Student: The target is a DUF1902 domain-containing protein from Bosea sp., with this sequence: MDSKLALRVFVSHDAANSVWFVVESDIPGLNVEAPSLDALVEAVTDLAPDLIGDNMRDRDRASSEIAISIRHQLTVKPLQAA

The starting binder is a nanobody, numbered sequentially along its chain: EVQLQESGGGLVQAGGSLRLSCAASGSVSSGDRFGWYRQAPGKQREVVAVILDEGVTYYVDSVKGRFTISRDNAKNTVYLQMNSLKPEDTAVYYCNVGESLFSEPAEWGKGTLVTVSS

In silico complex, binder last:
Amino acid sequence: MDSKLALRVFVSHDAANSVWFVVESDIPGLNVEAPSLDALVEAVTDLAPDLIGDNMRDRDRASSEIAISIRHQLTVKPLQAA
Amino acid sequence: EVQLQESGGGLVQAGGSLRLSCAASGSVSSGDRFGWYRQAPGKQREVVAVILDEGVTYYVDSVKGRFTISRDNAKNTVYLQMNSLKPEDTAVYYCNVGESLFSEPAEWGKGTLVTVSS
């Protein structure tokens, strides 16, 4: 796989409920929850072919593999000068 | 073979809750996935929720945060807890089980009717 566009799946952690979940995705309707990041990645990989299916087949890549990029973004505050 | 029976439907006011059950009889693999589907009048049947493993779940956008799918492997039963019900949740709810829950099955059961009044 080169640097071509991959389908993006943004994930986040709900620490209060101890669950990882998909926040936003290029794959329509990919609302997945799991108890760990590894389980979430496995579930995304497992469900994506079904959800990509006929809805995205007009991309003219019927036999091609589709790259999925799993992303978790964090926000931090820089230290403030005293 | 596996036989599935949906139950728990009924009439409820908007904002209310219902719990649907899907009891499986016969052999069910530990790797099988359970799914809830629904069909509203004049609409196509849609997937509502799927449980792939304990704590590993999928939901359609319109029910995310309101519905919870769960599985009791000892009883071969899957539940759909439906909270904060809306009139647009009115539909016949079906369950199914298998390795590919997004494929159309050969036959659907009778389902269980959920009616949400405003």
């Amino acid at each position: 796989m080169d640097s071509k566009l991959a389908l993006r799946v943004f994930v986040s952690h709900d620490a209060a409920n101890s669950v990882w979940f998909v926040v936003e995705s290029d794959i329509p309707g990919l609302n997945v929850e799991a108890p760990s990041l590894d389980a979430l990645v496995e579930a995304v990989t497992d469900l994506a072919p079904d959800l990509i299916g006929d809805n995205m087949r007009d991309r003219d890549r019927a036999s091609s593999e589709i790259a999925i990029s799993i992303r978790h973004q964090l926000t931090v505050k820089p230290l403030q000068a005293a | 073979e596996v036989q599935l029976q949906e139950s728990g439907g009924g009439l409820v006011q908007a904002g209310g809750s219902l719990r649907l059950s899907c009891a499986a009889s016969g052999s069910v693999s530990s790797g099988d996935r359970f799914g809830w589907y629904r069909q509203a009048p004049g609409k196509q049947r849609e997937v509502v929720a799927v449980i792939l493993d304990e704590g590993v779940t999928y939901y359609v956008d319109s029910v995310k945060g309101r519905f919870t799918i769960s599985r009791d492997n000892a009883k071969n039963t899957v539940y759909l807890q439906m909270n904060s019900l809306k009139p647009e949740d009115t539909a016949v709810y079906y369950c199914n089980v298998g390795e590919s829950l997004f494929s159309e099955p050969a036959e659907w059961g009778k389902g269980t009717l959920v009616t949400v009044s405003s």

Tutor: All the structures and binding effects here come from computation, not measurement.

Student: Is G55Q+Y58R expected to increase the binder's affinity for the target?

Tutor: No, a large decrease is expected, with no reliable binding pose. In the binder's CDR2, Gly55 grazes the target's Glu33, Ala34 and Pro35, while Tyr58 rests against its helical Leu47 and Leu51. Arginine may suit those hydrophobic leucines poorly, but either mutation could be responsible.

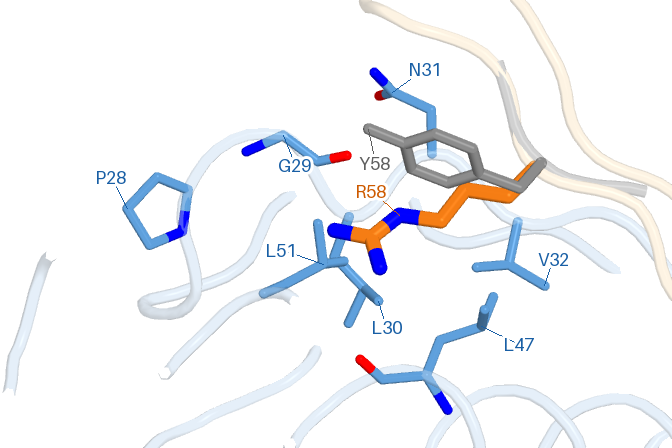
Y58R laid onto the parent's pose near target Leu47 and Leu51, with the old side chain gray, the new one orange and target residues blue. Here and below, any dashes link polar atoms that lie close in one sampled model; the text follows the consensus of the predictions, so the two can differ.

Student: Would L52K disrupt binding?

Tutor: No, it is predicted to enhance binding. In CDR2, Leu52 packs against the target's Leu47, whereas Lys52 finds no lasting partner. The binder's Leu101 gains contact with target Ala43, but its Arg33 loses a salt bridge to Asp46 and its Tyr58 loses contact with Leu51. These shifts don't clearly explain the gain. L52K joins the parent sequence.

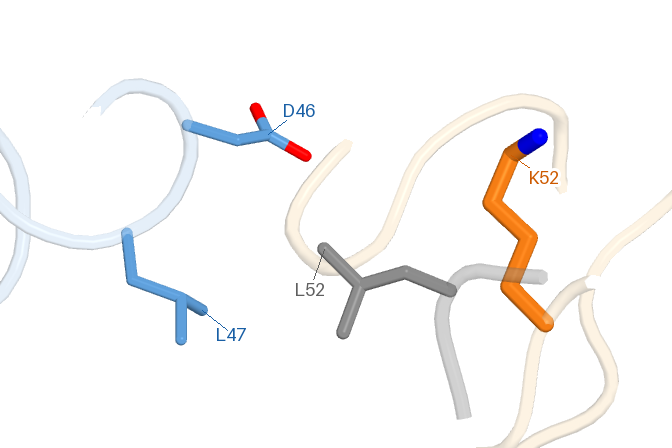
L52K beside target Asp46 and Leu47.

Student: Does G55D leave binding unchanged?

Tutor: No, predicted binding drops sharply, and no dependable pose emerges. Aspartate adds bulk and negative charge where glycine only brushes the target, close to its acidic Glu33. Crowding or repulsion could be the cause.

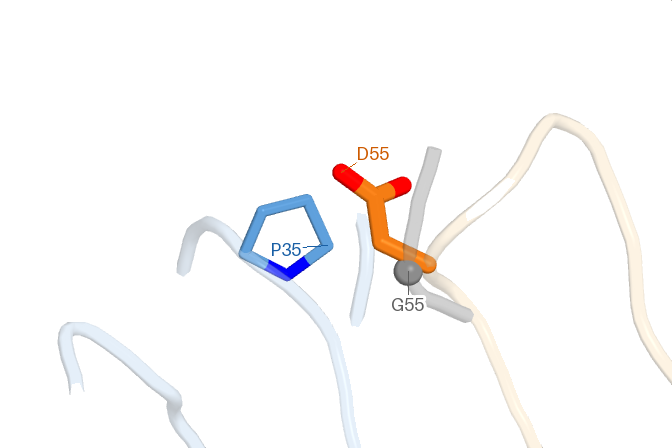
G55D near target Pro35.

Student: Would G55L make a stronger or weaker binder?

Tutor: Much weaker, by prediction, again without a settled pose. Leucine is uncharged, so repulsion cannot be the whole story. Perhaps there is little room beside the target's Pro35, or the binder's loop needs a backbone shape that glycine adopts most easily.

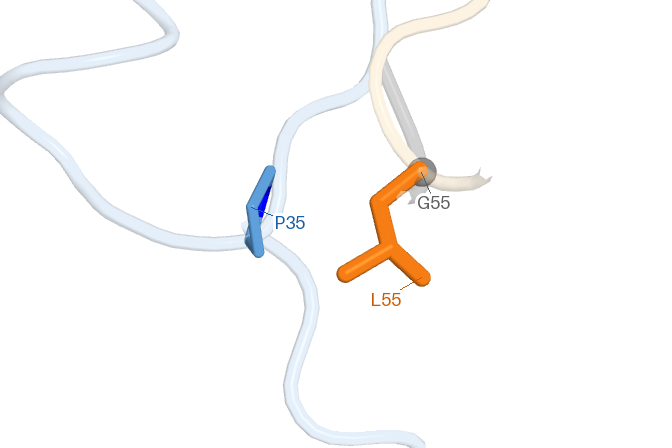
G55L near target Pro35.

Student: What is the verdict on T57Y: tighter, looser or the same?

Tutor: Far looser in the prediction, which cannot place the binder confidently. Thr57 in CDR2 makes a backbone-to-backbone hydrogen bond with Glu33 on a target strand. Tyrosine has the same backbone groups, so its large ring may be what upsets the pairing.

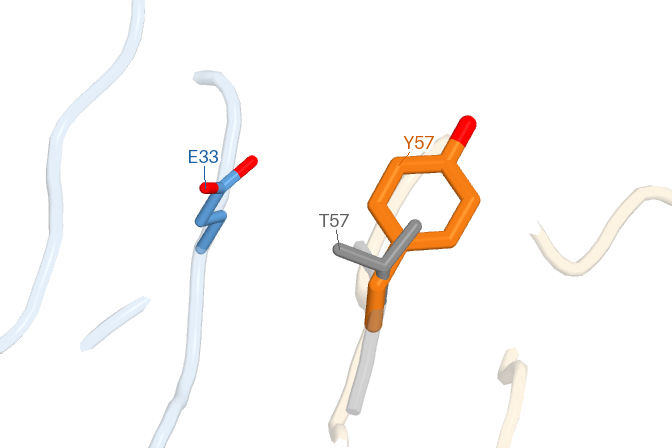
T57Y beside target Glu33.

Student: Is the effect of G55K on affinity positive, negative or null?

Tutor: Negative, as computed, though milder than with aspartate or leucine. Lys55 lies against the target's Pro35, which glycine hardly reaches. Its flexible chain may be easier to accommodate, but the added contact apparently doesn't repay the loss of glycine.

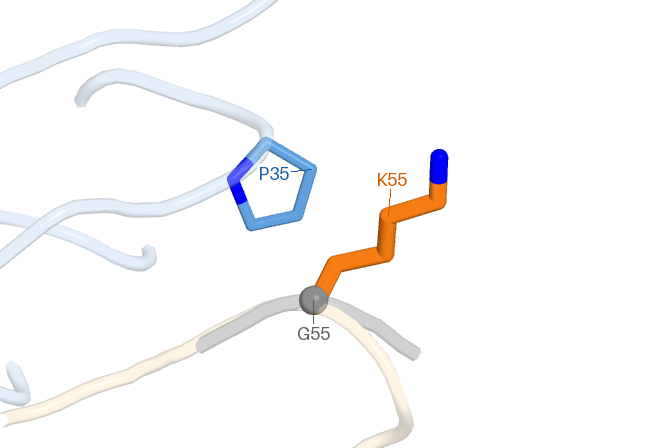
G55K beside target Pro35.

Student: Is T57L+F102K expected to increase affinity?

Tutor: Yes, an increase is expected. Leu57 keeps the backbone bond to target Glu33 and also packs against that residue. In CDR3, Phe102 covers the target's Leu47, Asp50 and Leu51, while Lys102 keeps only Asp50. The extra packing at 57 might help, as might a positive charge near Asp50, but the effects can't be separated. Both mutations enter the parent sequence.

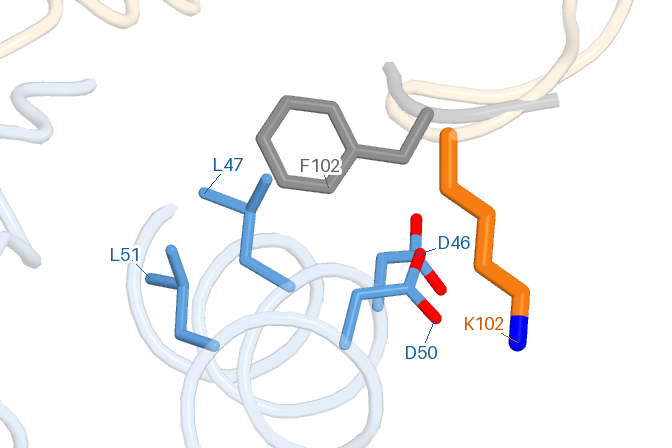
F102K near target Leu47, Asp50 and Leu51.

Student: Would Y59L+L101R disrupt binding?

Tutor: Yes, severe disruption is predicted, leaving no credible pose. In the parent sequence, Tyr59 of CDR2 hydrogen-bonds through its backbone to the target's Asn31, and Leu101 of CDR3 sits against Ala43, Asp46 and Leu47 on the target's helix. Both areas change at once, so neither mutation can be singled out.

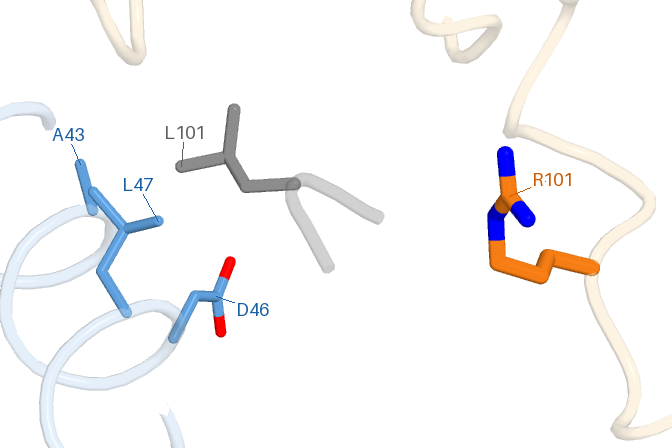
L101R laid onto the parent's pose near target Ala43, Asp46 and Leu47.

Student: Does K102L leave binding unchanged?

Tutor: No, predicted binding goes up. Lys102 packs only against the target's Asp50, while Leu102 keeps that contact and recovers Leu47 and Leu51. Covering these hydrophobic side chains seems worth more than placing a positive charge by the aspartate. The parent sequence now carries L52K+T57L+F102L relative to the start.

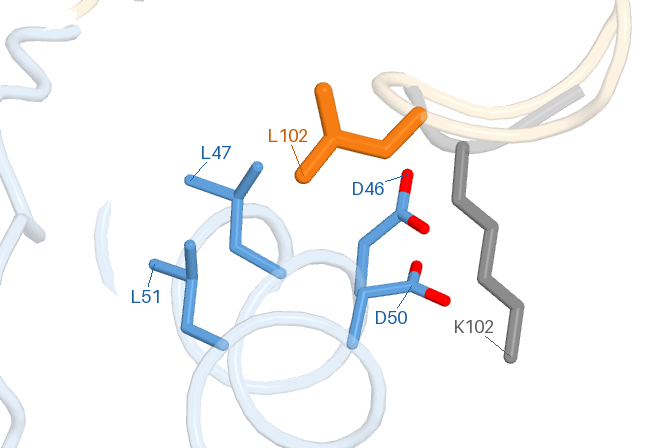
K102L near target Leu47, Asp50 and Leu51.

Student: With Y59T, would you call the binder stronger or weaker?

Tutor: Much weaker, the prediction says, with no trustworthy pose. Tyr59 bonds to the target's Asn31 through its backbone, which threonine also has, so those contacts don't explain the loss. The tyrosine side chain may hold this stretch of the binder in position.

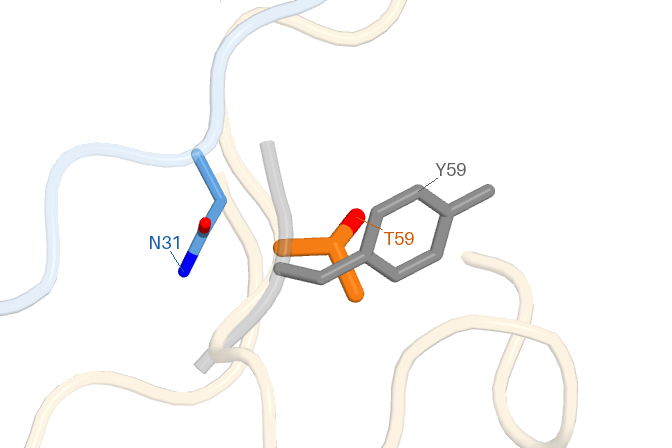
Y59T beside target Asn31.

Student: And your verdict on V56A: tighter, looser or the same?

Tutor: Much looser, as modelled. Val56 in CDR2 lightly touches the target's Val32, Glu33, Ala34, Pro35, Ala39 and Ala43, and alanine keeps all but Val32. The binder's Arg33 and Lys52 gain salt bridges to target Asp46, while Leu101 loses a backbone hydrogen bond that it makes to that residue in the parent sequence. Valine may fill space that keeps the interface seated, and the salt bridges don't make up for the change.

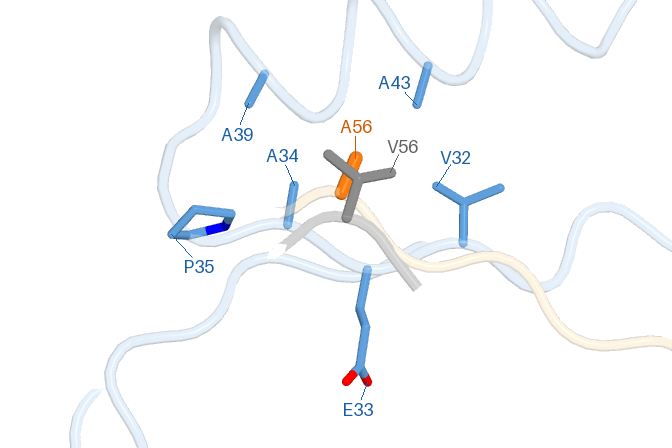
V56A near target Val32, Ala34, Ala39 and Ala43.

Student: Is the effect of L57D positive, negative or null?

Tutor: Strongly negative in the prediction, and the pose becomes uncertain. Leu57 both pairs with the backbone of target Glu33 and packs against it. Aspartate would bring like charges together and is poorly suited to strands. Taken with the tyrosine result, this suggests a preference for a medium-sized, uncharged side chain.

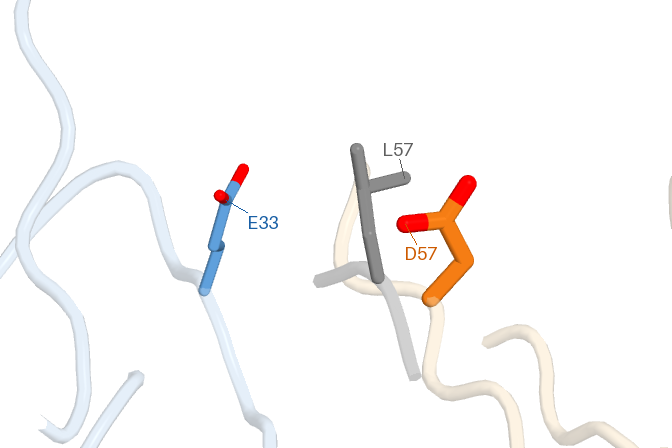
L57D beside target Glu33.

Student: Is Y58R+Y59W expected to raise affinity?

Tutor: No, a steep fall is expected, without a convincing pose. Arginine replaces the ring resting on target Leu47, and tryptophan enlarges the residue paired with target Asn31. Both designs containing Y58R fare badly, but each has a second mutation, so its own effect stays unclear.

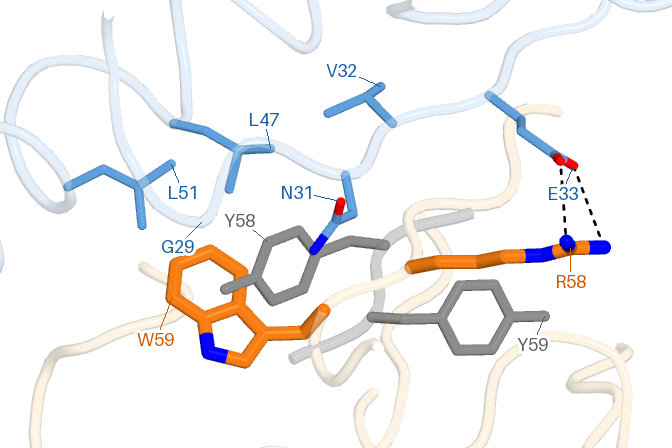
Y58R+Y59W near target Asn31, Leu47 and Leu51.

Student: Would Y59T+L101Y disrupt binding?

Tutor: Yes, predicted binding is badly disrupted, with no firm pose. Tyrosine might crowd the place where Leu101 meets the target's Ala43, Asp46 and Leu47. However, Y59T causes a large loss by itself, so this says little about L101Y.

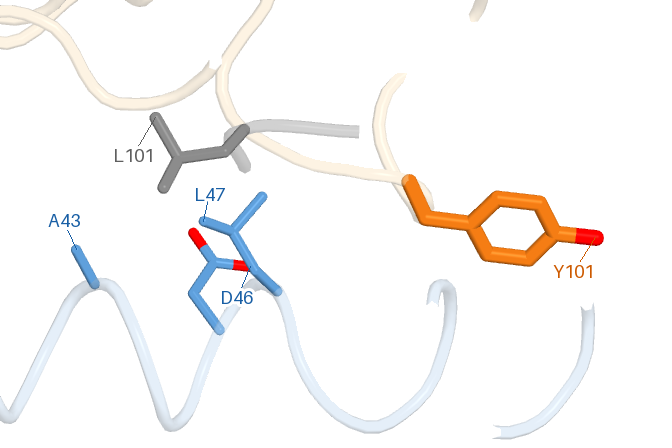
L101Y laid onto the parent's pose near target Ala43, Asp46 and Leu47.

Student: Does Y59L alone leave binding unchanged?

Tutor: No, computed binding falls a long way, and the pairing with target Asn31 can no longer be modelled reliably. Neither hydrophobic leucine nor hydroxyl-bearing threonine stands in for Tyr59, which suggests that tyrosine's particular shape supports the backbone here.

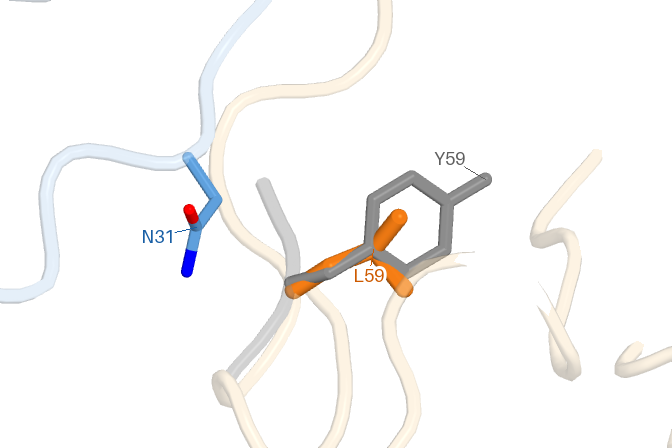
Y59L laid onto the parent's pose beside target Asn31.

Student: Would you call the S100L design a stronger or weaker binder?

Tutor: Far weaker, by prediction, with no well-defined pose. Ser100 in CDR3 only skims the target's Asp46, so lost contact hardly accounts for it. A bulky hydrophobic side chain may sit badly by that charge, or distort the loop carrying the binder's Leu101 and Leu102.

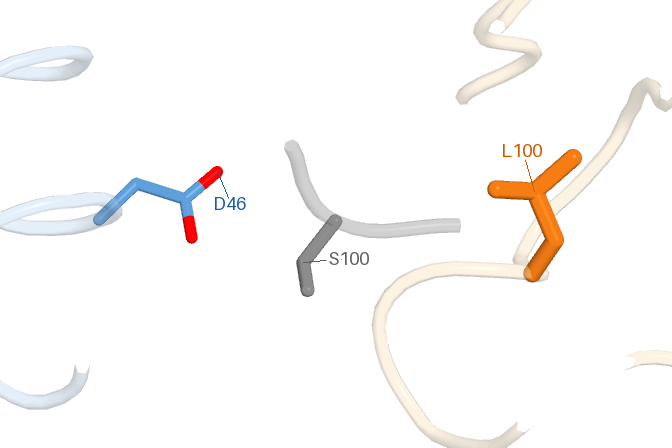
S100L laid onto the parent's pose near target Asp46.

Student: For Y58F, is binding tighter, looser or the same?

Tutor: It is predicted to be about the same. Phe58 keeps tyrosine's contact with target Leu47 and also reaches Leu51. The hydroxyl appears dispensable, as one might expect for a ring lying against leucines. With no clear gain, the parent sequence keeps Tyr58.

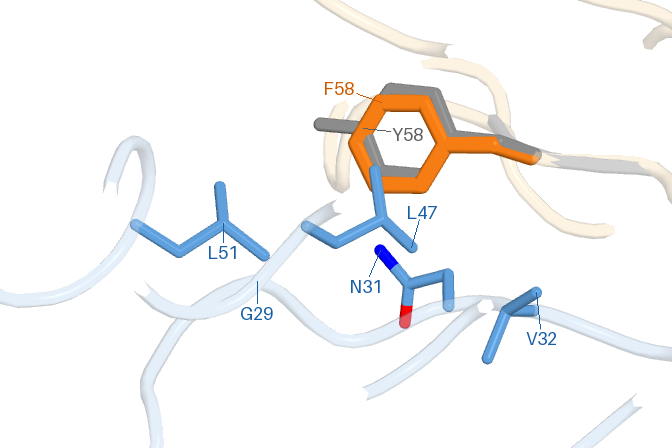
Y58F near target Leu47 and Leu51.

Student: Is the effect of L101R alone positive, negative or null?

Tutor: Strongly negative, as computed, with no dependable pose. Leu101 packs against the target's Ala43, Asp46 and Leu47, and its backbone hydrogen-bonds to Asp46. Arginine could in principle pair with that aspartate, but its long, charged side chain probably fits poorly between the alanine and leucine.

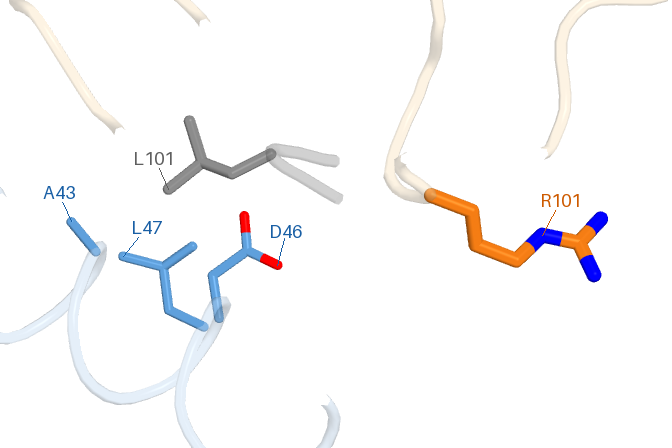
L101R laid onto the parent's pose near target Ala43, Asp46 and Leu47.

Student: Which design is best overall?

Tutor: The one carrying L52K+T57L+F102L, which is predicted to bind far better than the starting nanobody and has a confidently modelled interface.

Its sequence is: EVQLQESGGGLVQAGGSLRLSCAASGSVSSGDRFGWYRQAPGKQREVVAVIKDEGVLYYVDSVKGRFTISRDNAKNTVYLQMNSLKPEDTAVYYCNVGESLLSEPAEWGKGTLVTVSS

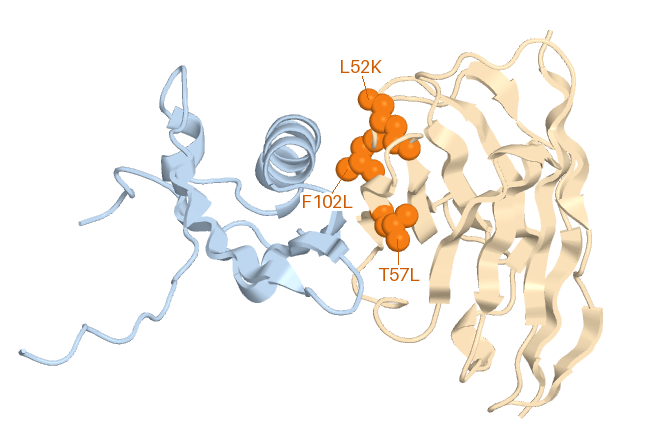
The whole final complex, with the target pale blue, the binder pale orange and the side chains that differ from the start as orange spheres.

Student: So what does this target want from a binder?

Tutor: The predictions favor backbone pairing along its strand and hydrophobic packing on its helix. At the strand, the binder's Leu57 pairs with target Glu33 and Tyr59 with target Asn31, which also hydrogen-bonds to the framework's Asp61 and Lys64. They favor a medium-sized, uncharged residue at 57 and tyrosine at 59.

At the helix, they favor an aromatic ring at binder position 58, either tyrosine or phenylalanine, and leucines at 101 and 102. Together these cover the target's Ala43, Asp46, Leu47, Asp50 and Leu51. Lysine is preferred over leucine at 52, for unclear reasons, and the binder's Gly55, Val56 and Ser100 are best kept despite their light contacts.

They disfavor adding a side chain at 55, shrinking 56, placing tyrosine or aspartate at 57, and enlarging 100 to leucine. Although the target's helix carries aspartates, leucine is predicted to serve better than arginine at 101 or lysine at 102.